# Editing a nanobody against a DUF7352 domain-containing protein

The target, a DUF7352 domain-containing protein from a marine sediment metagenome: MKAVWKYPTKPDIFGHELPEGAQVVHFDMQHGEPTMWVLVDTDAPLDQRPFLVAGTGHELPVDARYIASCIDRELGLVWHLFEPLAGGH

The starting nanobody: QVQLQESGGGLVQAGGSLRLSCAASGRTRNTYVRGWFRQAPGKEREFVTAISYTGLTTNYADSVKGRFTISRDNAKNTAYLQMNSLKPEDTAVYYCAGARYYLPGDRYNFKYWGQGTQVTVSS

Co-folded model of the target and the binder:
């Protein structure tokens, strides 16, 4: 079955356990936390995927794919969501 | 692969200080999280500290809080452990460790390890 699930994030690089083939479709503030919404196949086996949440001006690894940004209007910050590339070199 | 190389171990008197270094080479994206573990004779390897690539997330074992500081220099792919107010109980082989990311609940999946450096604290 297809569904959209949500996963609160934290600044820095964290692994998230997602159904295989999951695709981030939205990234925004909810309940004071930058949160990603992910289109999933609820029947797919789980897969560990890393995501990086970085503030504007933070040093980034050169090998992360940009996904989305959101504005934390309460703190006056902007968060940027990336997926680091697999360790493929 | 990634290779981790520790340096800076040695003999020091109680109350003294040492600074350990951990240089990474090769596929450094496998070590976005860098940590230190230690193992005393006859004991299990234990977590000491870890730092993320961004430096925003650091964690310390309770036994070293306030005495040890982890830092990193990403231009050199090197993590550092500043150890102050050393005690005989800190005597161990110190291992650098690497992981690609943190796990929820302050858990780690450290897959890459250095060969270790001996730290000996005499009373």
């Amino acid at each position: 079955m297809k569904a959209v699930w949500k996963y609160p994030t934290k600044p820095d690089i964290f692994g998230h356990e997602l159904p295989e083939g999951a695709q981030v479709v939205h990234f925004d503030m909810q309940h004071g936390e930058p949160t990603m919404w992910v289109l999933v196949d609820t029947d797919a086996p789980l897969d560990q995927r890393p995501f990086l949440v970085a503030g504007t001006g933070h040093e980034l690894p050169v090998d992360a794919r940009y996904i989305a940004s959101c504005i934390d209007r309460e703190l006056g910050l902007v968060w940027h969501l990336f997926e680091p590339l697999a360790g493929g070199h | 692969q990634v290779q981790l190389q520790e340096s800076g171990g040695g003999l020091v008197q109680a109350g003294g200080s040492l600074r350990l270094s951990c240089a990474a080479s090769g596929r450094t994206r496998n070590t976005y999280v860098r940590g230190w573990f230690r193992q005393a004779p006859g004991k299990e390897r234990e977590f000491v500290t870890a730092i993320s690539y961004t430096g925003l997330t650091t964690n310390y074992a309770d036994s070293v809080k306030g005495r040890f500081t982890i830092s990193r220099d990403n231009a050199k792919n090197t993590a550092y452990l500043q150890m102050n107010s050393l005690k005989p109980e800190d005597t161990a082989v110190y291992y650098c460790a690497g992981a690609r990311y943190y796990l929820p609940g302050d858990r780690y999946n450290f897959k890459y390890w250095g060969q270790g450096t001996q730290v000996t604290v005499s009373s």

Every structure and binding effect described here was computed, not measured. Numbering runs sequentially along each chain, without an antibody scheme.

The site on the target comprised a loop carrying Pro11 and Asp12, the strand from Ile13 to Gly15, strand residues around Pro50, Leu52 and Ala54, and a loop from His58 to Asp63. The nanobody's CDR3 lay along the Ile13 strand, CDR2 spanned the two loops, and CDR1 reached toward the target's Asp63 and C-terminal tail. Each mutant was built on the best design so far, the incumbent, and its edits were kept only if it took over that role.

## The CDR3 and CDR2 contact patches

Y101F was expected to leave the complex about as stable as before. Like the binder's tyrosine, phenylalanine rested against the target's Ile13, Phe14, Gly15 and Pro50, suggesting that the hydroxyl added little. The starting design remained the incumbent.

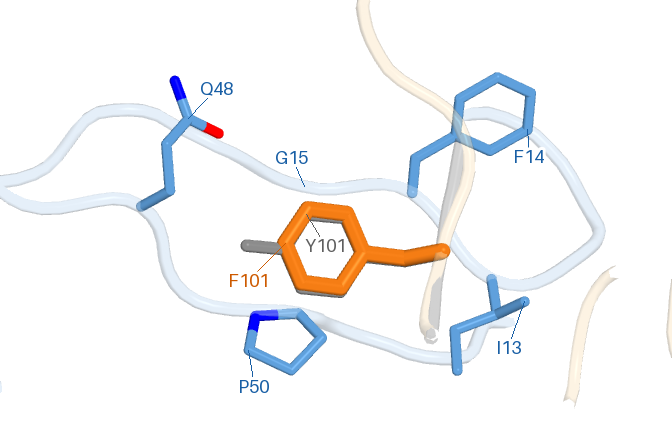
Y101F, with the old side chain gray, the new one orange, and target residues including Ile13, Phe14 and Pro50 blue. In every panel, a dashed line is a polar contact in that particular model; the text counts only contacts that most of the models share.

Predicted affinity after T54H stood below the incumbent's. The binder's Thr54 had touched and hydrogen-bonded to the target's Asp12. The mutant could not be placed reliably, so a poor fit for the larger, polar ring is only an inference.

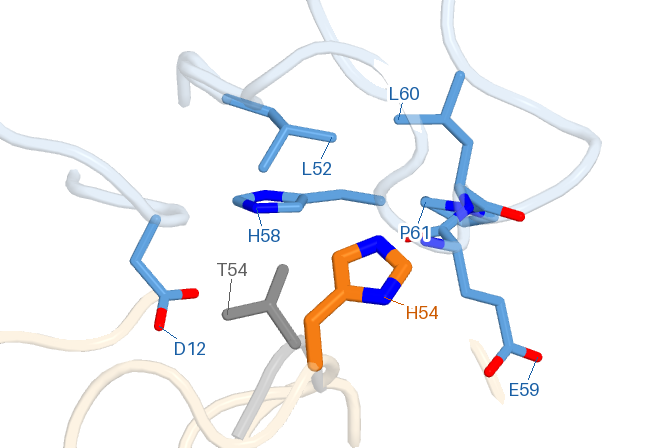
T54H laid onto the earlier pose, near target Asp12, Leu52 and His58.

Y53W was modelled as a probably neutral change. The binder's Tyr53 had leaned on the target's Glu59 and Pro61, whereas tryptophan met only Pro61. The bigger ring apparently offered no net advantage.

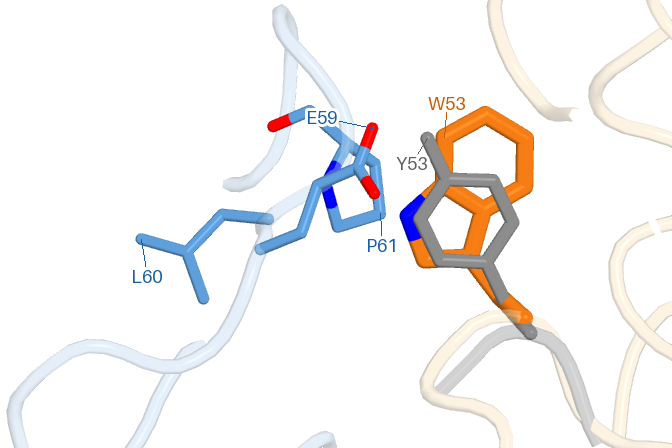
Y53W beside target Glu59, Leu60 and Pro61.

With L56I, the nanobody was predicted to bind about equally well. Isoleucine kept leucine's contact with the target's His58 and added Pro11, consistent with this spot accepting either branched hydrocarbon.

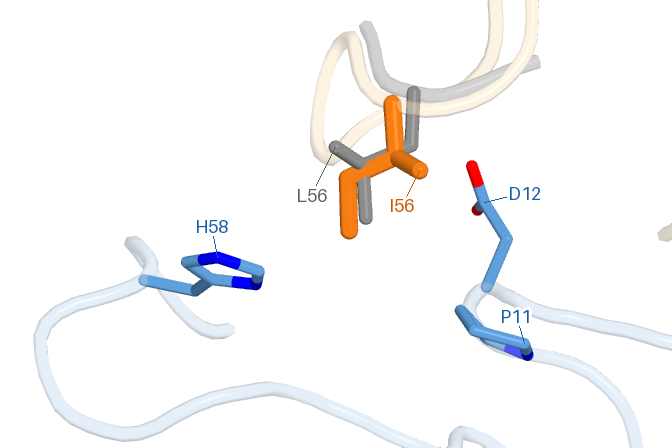
L56I beside target Pro11, Asp12 and His58.

P104L was expected to weaken the complex. The binder's Pro104 had only grazed the target's Gly15, and the mutant's placement was uncertain, so contacts did not explain the loss. Proline restricts the backbone and may have helped hold CDR3 in shape.

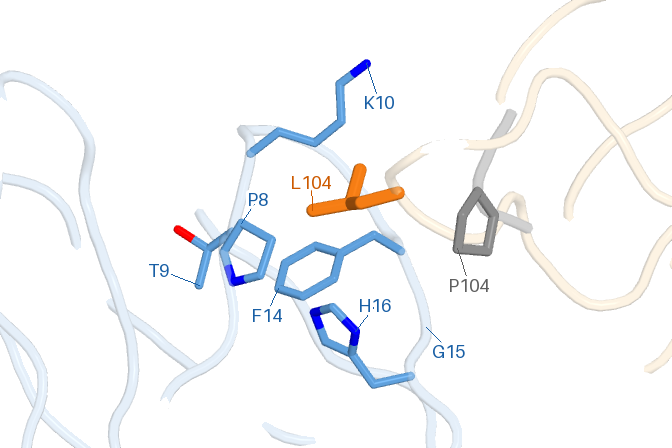
P104L near target Lys10, Phe14 and Gly15.

Computed affinity after Y101N fell below the incumbent's. The binder's Tyr101 had covered the target's Ile13 to Gly15 and Pro50, and no dependable arrangement emerged for asparagine. Since phenylalanine had been tolerated, this largely nonpolar patch seemed to prefer a broad ring to a small amide.

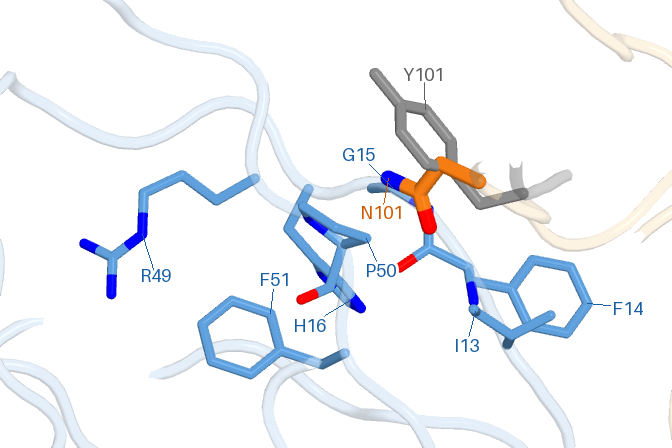
Y101N laid onto the earlier pose, near target Ile13, Phe14 and Pro50.

T54I came out as probably a far better binder in the predictions. The binder's residue 54 gave up its hydrogen bond to the target's Asp12 but still touched it, and now reached the target's Leu52 and Ala54. Burying hydrocarbon against those nonpolar side chains plausibly outweighed the lost bond, a job polar histidine would do poorly. The binder's Tyr53 also gained a hydrogen bond to target Glu59, while its Leu56 gained contact with target Pro11 and a backbone hydrogen bond to Asp12. This mutant became the incumbent.

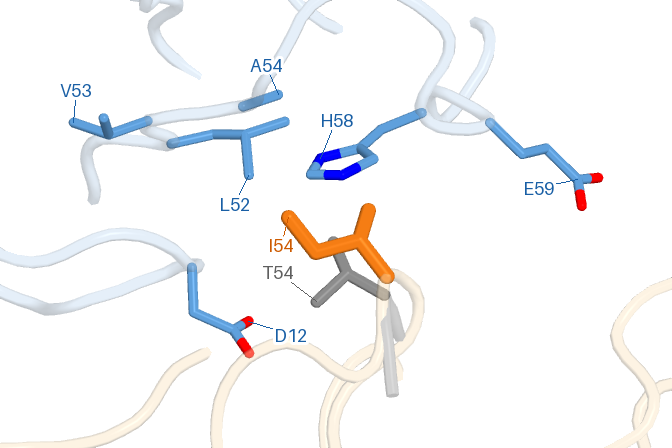
T54I beside target Asp12, Leu52 and Ala54.

## CDR1 and the neighboring loops

With Y32I+Y101F, the nanobody was predicted to bind far worse than the T54I incumbent. The binder's Tyr32 had sat against target Ile13 and Pro61, and its Tyr101 against the Ile13 strand. The new contacts could not be trusted. Y101F had been neutral earlier, which cast suspicion on Y32I without isolating it.

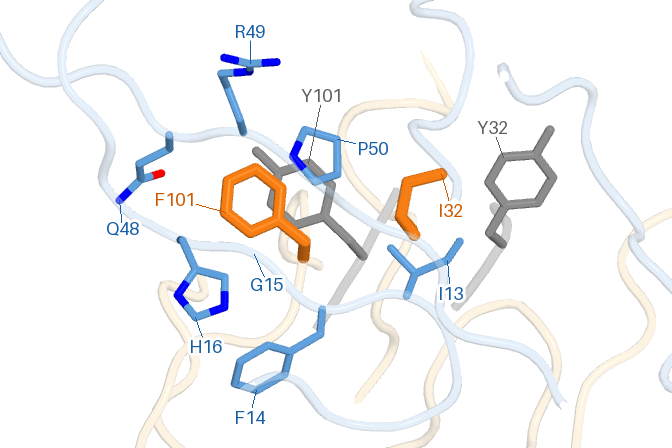
Y32I+Y101F with target Ile13, Phe14, Gly15 and Pro50.

Y53L+L56N was expected to weaken the complex greatly. The nanobody shifted, and its Leu53 met the target's Ile13, Pro61 and Val62 without tyrosine's hydrogen bond to Glu59. The binder's Asn56 kept the backbone bond to target Asp12 but lost leucine's packing against Pro11, Asp12 and His58. New backbone bonds to Asp12 formed, yet the binder's Thr57 let go of it, and its Tyr32 left target Pro61. Lost nonpolar contact may have mattered, though neither edit could be blamed alone.

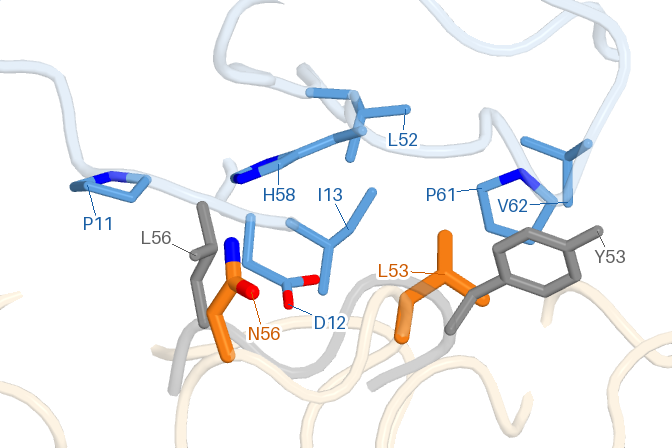
Y53L+L56N among target Pro11, Asp12, His58 and Pro61.

Modelled affinity after L103F stood below the incumbent's. The binder's Leu103 had only brushed target Phe14 and Gln48, and phenylalanine settled against Gln48. Over in CDR2, Tyr53 lost target Glu59 and Thr57 lost its backbone bond to target Asp12, although neighbors gained contacts there. Extra bulk in CDR3 may have changed how the whole nanobody sat.

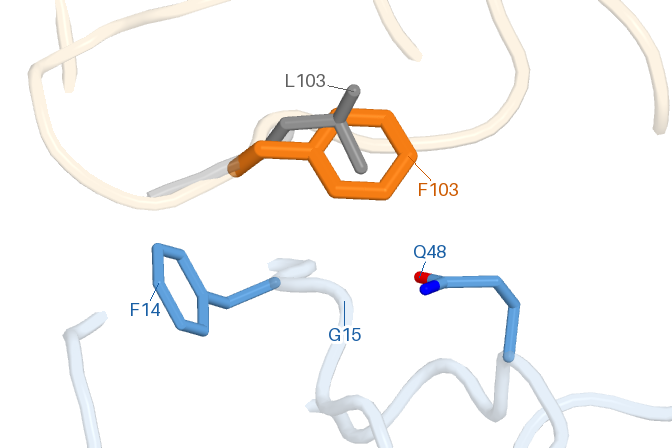
L103F beside target Phe14, Gly15 and Gln48.

R29L+Y32H was, by computation, probably a far worse binder. In the incumbent, the binder's Arg29 had skimmed target Asp63, Leu85 and Gly87, while its Tyr32 pressed on Ile13 and Pro61. The mutant gave no reliable binding geometry. Losing a positive charge near Asp63, putting a smaller polar ring on a nonpolar patch, or both could have been responsible.

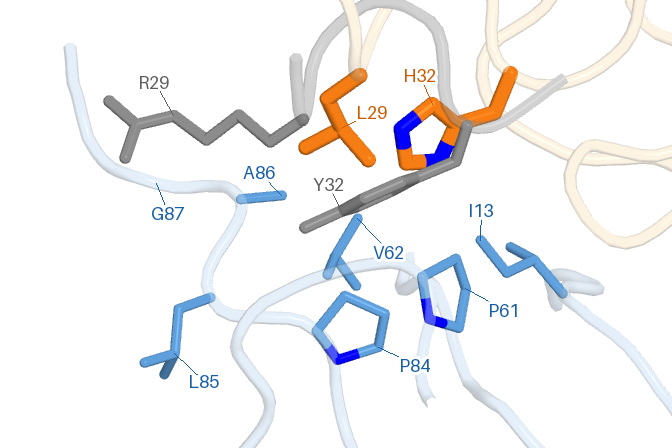
R29L+Y32H near target Ile13, Pro61, Leu85 and Gly87.

With G55R+L56G, binding was predicted to be far worse. The binder's Gly55 had lain just within reach of target Asp12, and its Leu56 had covered Pro11, Asp12 and His58. Arginine can pair with aspartate, but the model was too uncertain to show any such pairing. The edits may have crowded the CDR2 turn while stripping away a useful nonpolar side chain.

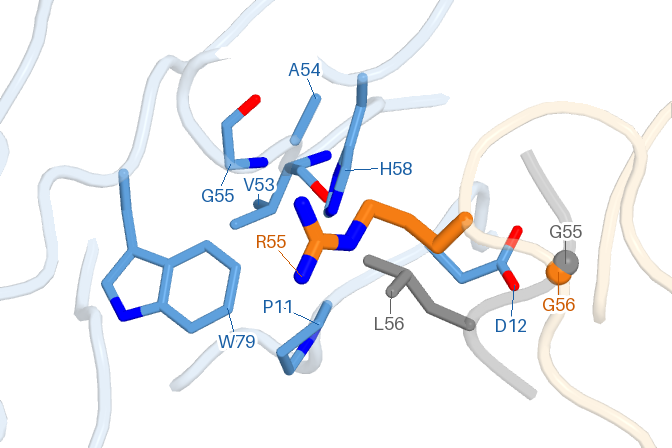
G55R+L56G laid onto the earlier pose, near target Pro11, Asp12 and His58.

Y32I alone was expected to weaken the complex severely. It removed the binder's ring from target Ile13 and Pro61, and where isoleucine ended up was unclear. This edit was thus enough to account for the Y32I+Y101F result. With the binder's Tyr53 still present, the shorter side chain perhaps could not reach the patch.

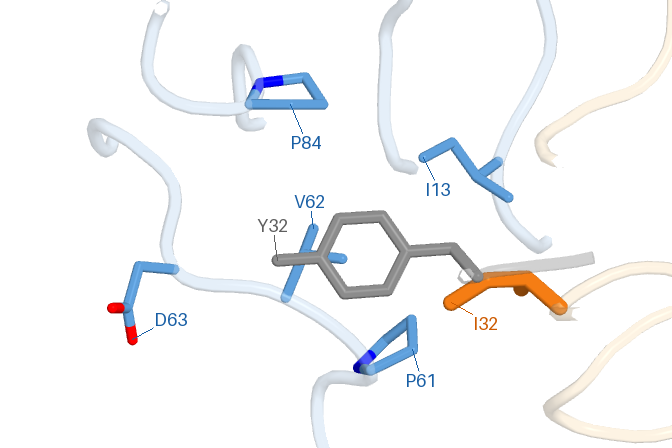
Y32I near target Ile13, Pro61 and Val62.

## Around the target's Asp12 and Pro61 loops

Predicted affinity after S52K+T57E lay below the incumbent's. The binder's Ser52 and Thr57 had both hydrogen-bonded to target Asp12, the latter through its backbone. Lysine touched target Asp12 and Ile13 and bonded to the Ile13 backbone, but sat near the target's positive Lys10, while glutamate scarcely met Asp12. Despite new CDR2 contacts elsewhere, the binder's Tyr53 lost target Glu59 and its Tyr101 lost Phe14. Long, charged side chains seemed ill suited here, though their separate effects were unknown.

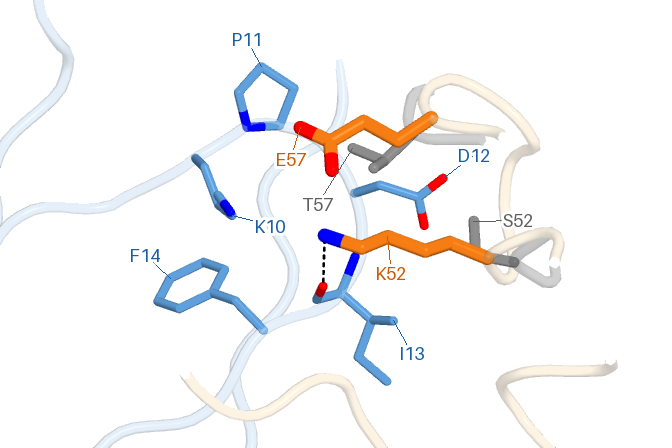
S52K+T57E beside target Lys10, Asp12 and Ile13.

Y32I+Y53Q was modelled as probably a better binder. The binder's Ile32 kept target Ile13 and exchanged Pro61 for Val62. Its Gln53 gave up tyrosine's hold on target Glu59 to Pro61 and only lightly touched Pro61 and Val62. Meanwhile the binder's Ile54 gained target Ile13, Pro61 and Val62. Because Y32I alone had fared so badly, Y53Q evidently rescued it, perhaps by making room for both isoleucines to settle onto nonpolar surface. Y53Q was never tried alone. The pair joined T54I in the new incumbent.

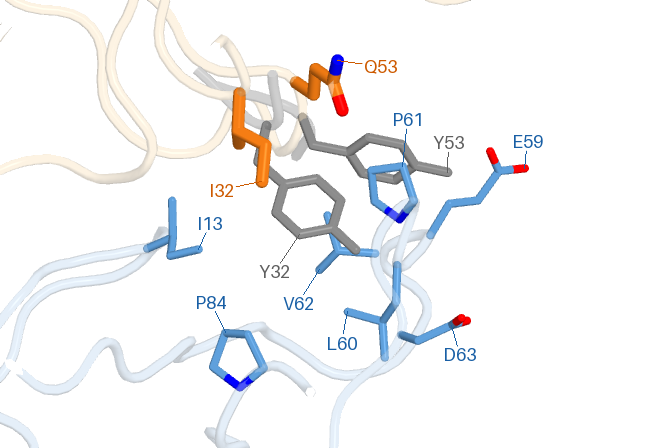
Y32I+Y53Q among target Ile13, Glu59, Pro61 and Val62.

With L56D, the nanobody was predicted to bind far worse than that incumbent. The binder's Leu56 had nestled against the target's Pro11, Asp12, Ala54 and His58, with a backbone bond to Asp12. No trustworthy placement emerged for the mutant, but aspartate would plausibly sacrifice that packing and put a negative charge beside Asp12.

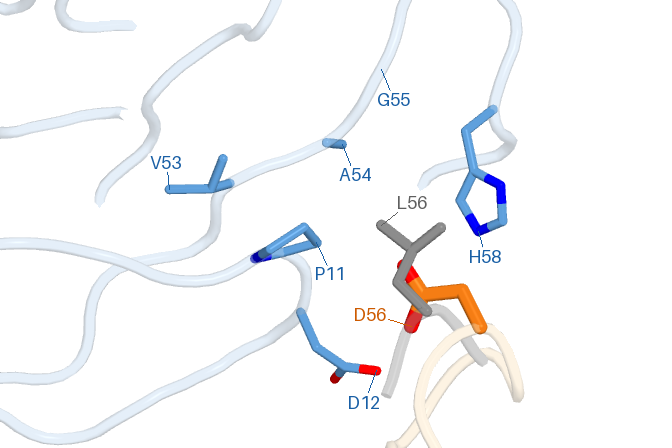
L56D laid onto the earlier pose, near target Pro11, Asp12 and His58.

## The whole interface

The best design carried Y32I+Y53Q+T54I and was predicted to bind far better than the start, with moderate confidence in its modelled interface.

Its sequence: QVQLQESGGGLVQAGGSLRLSCAASGRTRNTIVRGWFRQAPGKEREFVTAISQIGLTTNYADSVKGRFTISRDNAKNTAYLQMNSLKPEDTAVYYCAGARYYLPGDRYNFKYWGQGTQVTVSS

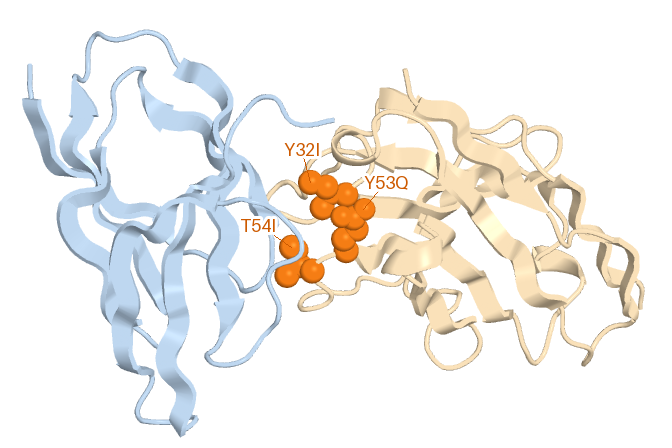
The final complex, with the target pale blue, the binder pale orange, and the Y32I+Y53Q+T54I side chains as orange spheres.

The predictions favored nonpolar side chains around a hydrogen-bonded target Asp12. Binder position 54 did best with isoleucine, which finally reached target Ile13, Leu52, Pro61 and Val62. Binder position 56 suited leucine or isoleucine against target Pro11 and His58, while the binder's small, uncharged Ser52, Gly55 and Thr57 supplied hydrogen bonds to Asp12. In CDR3, position 101 favored an aromatic ring, and the unedited Tyr102 paired its backbone with target Ile13 and Gly15. Binder position 32 favored tyrosine unless isoleucine arrived together with Gln53.

On the binder, the predictions disfavored histidine at 54, aspartate at 56, asparagine at 101, phenylalanine at 103 and leucine in place of Pro104. Every mutant that brought new charges into CDR2 around the target's Asp12 was also predicted to bind worse.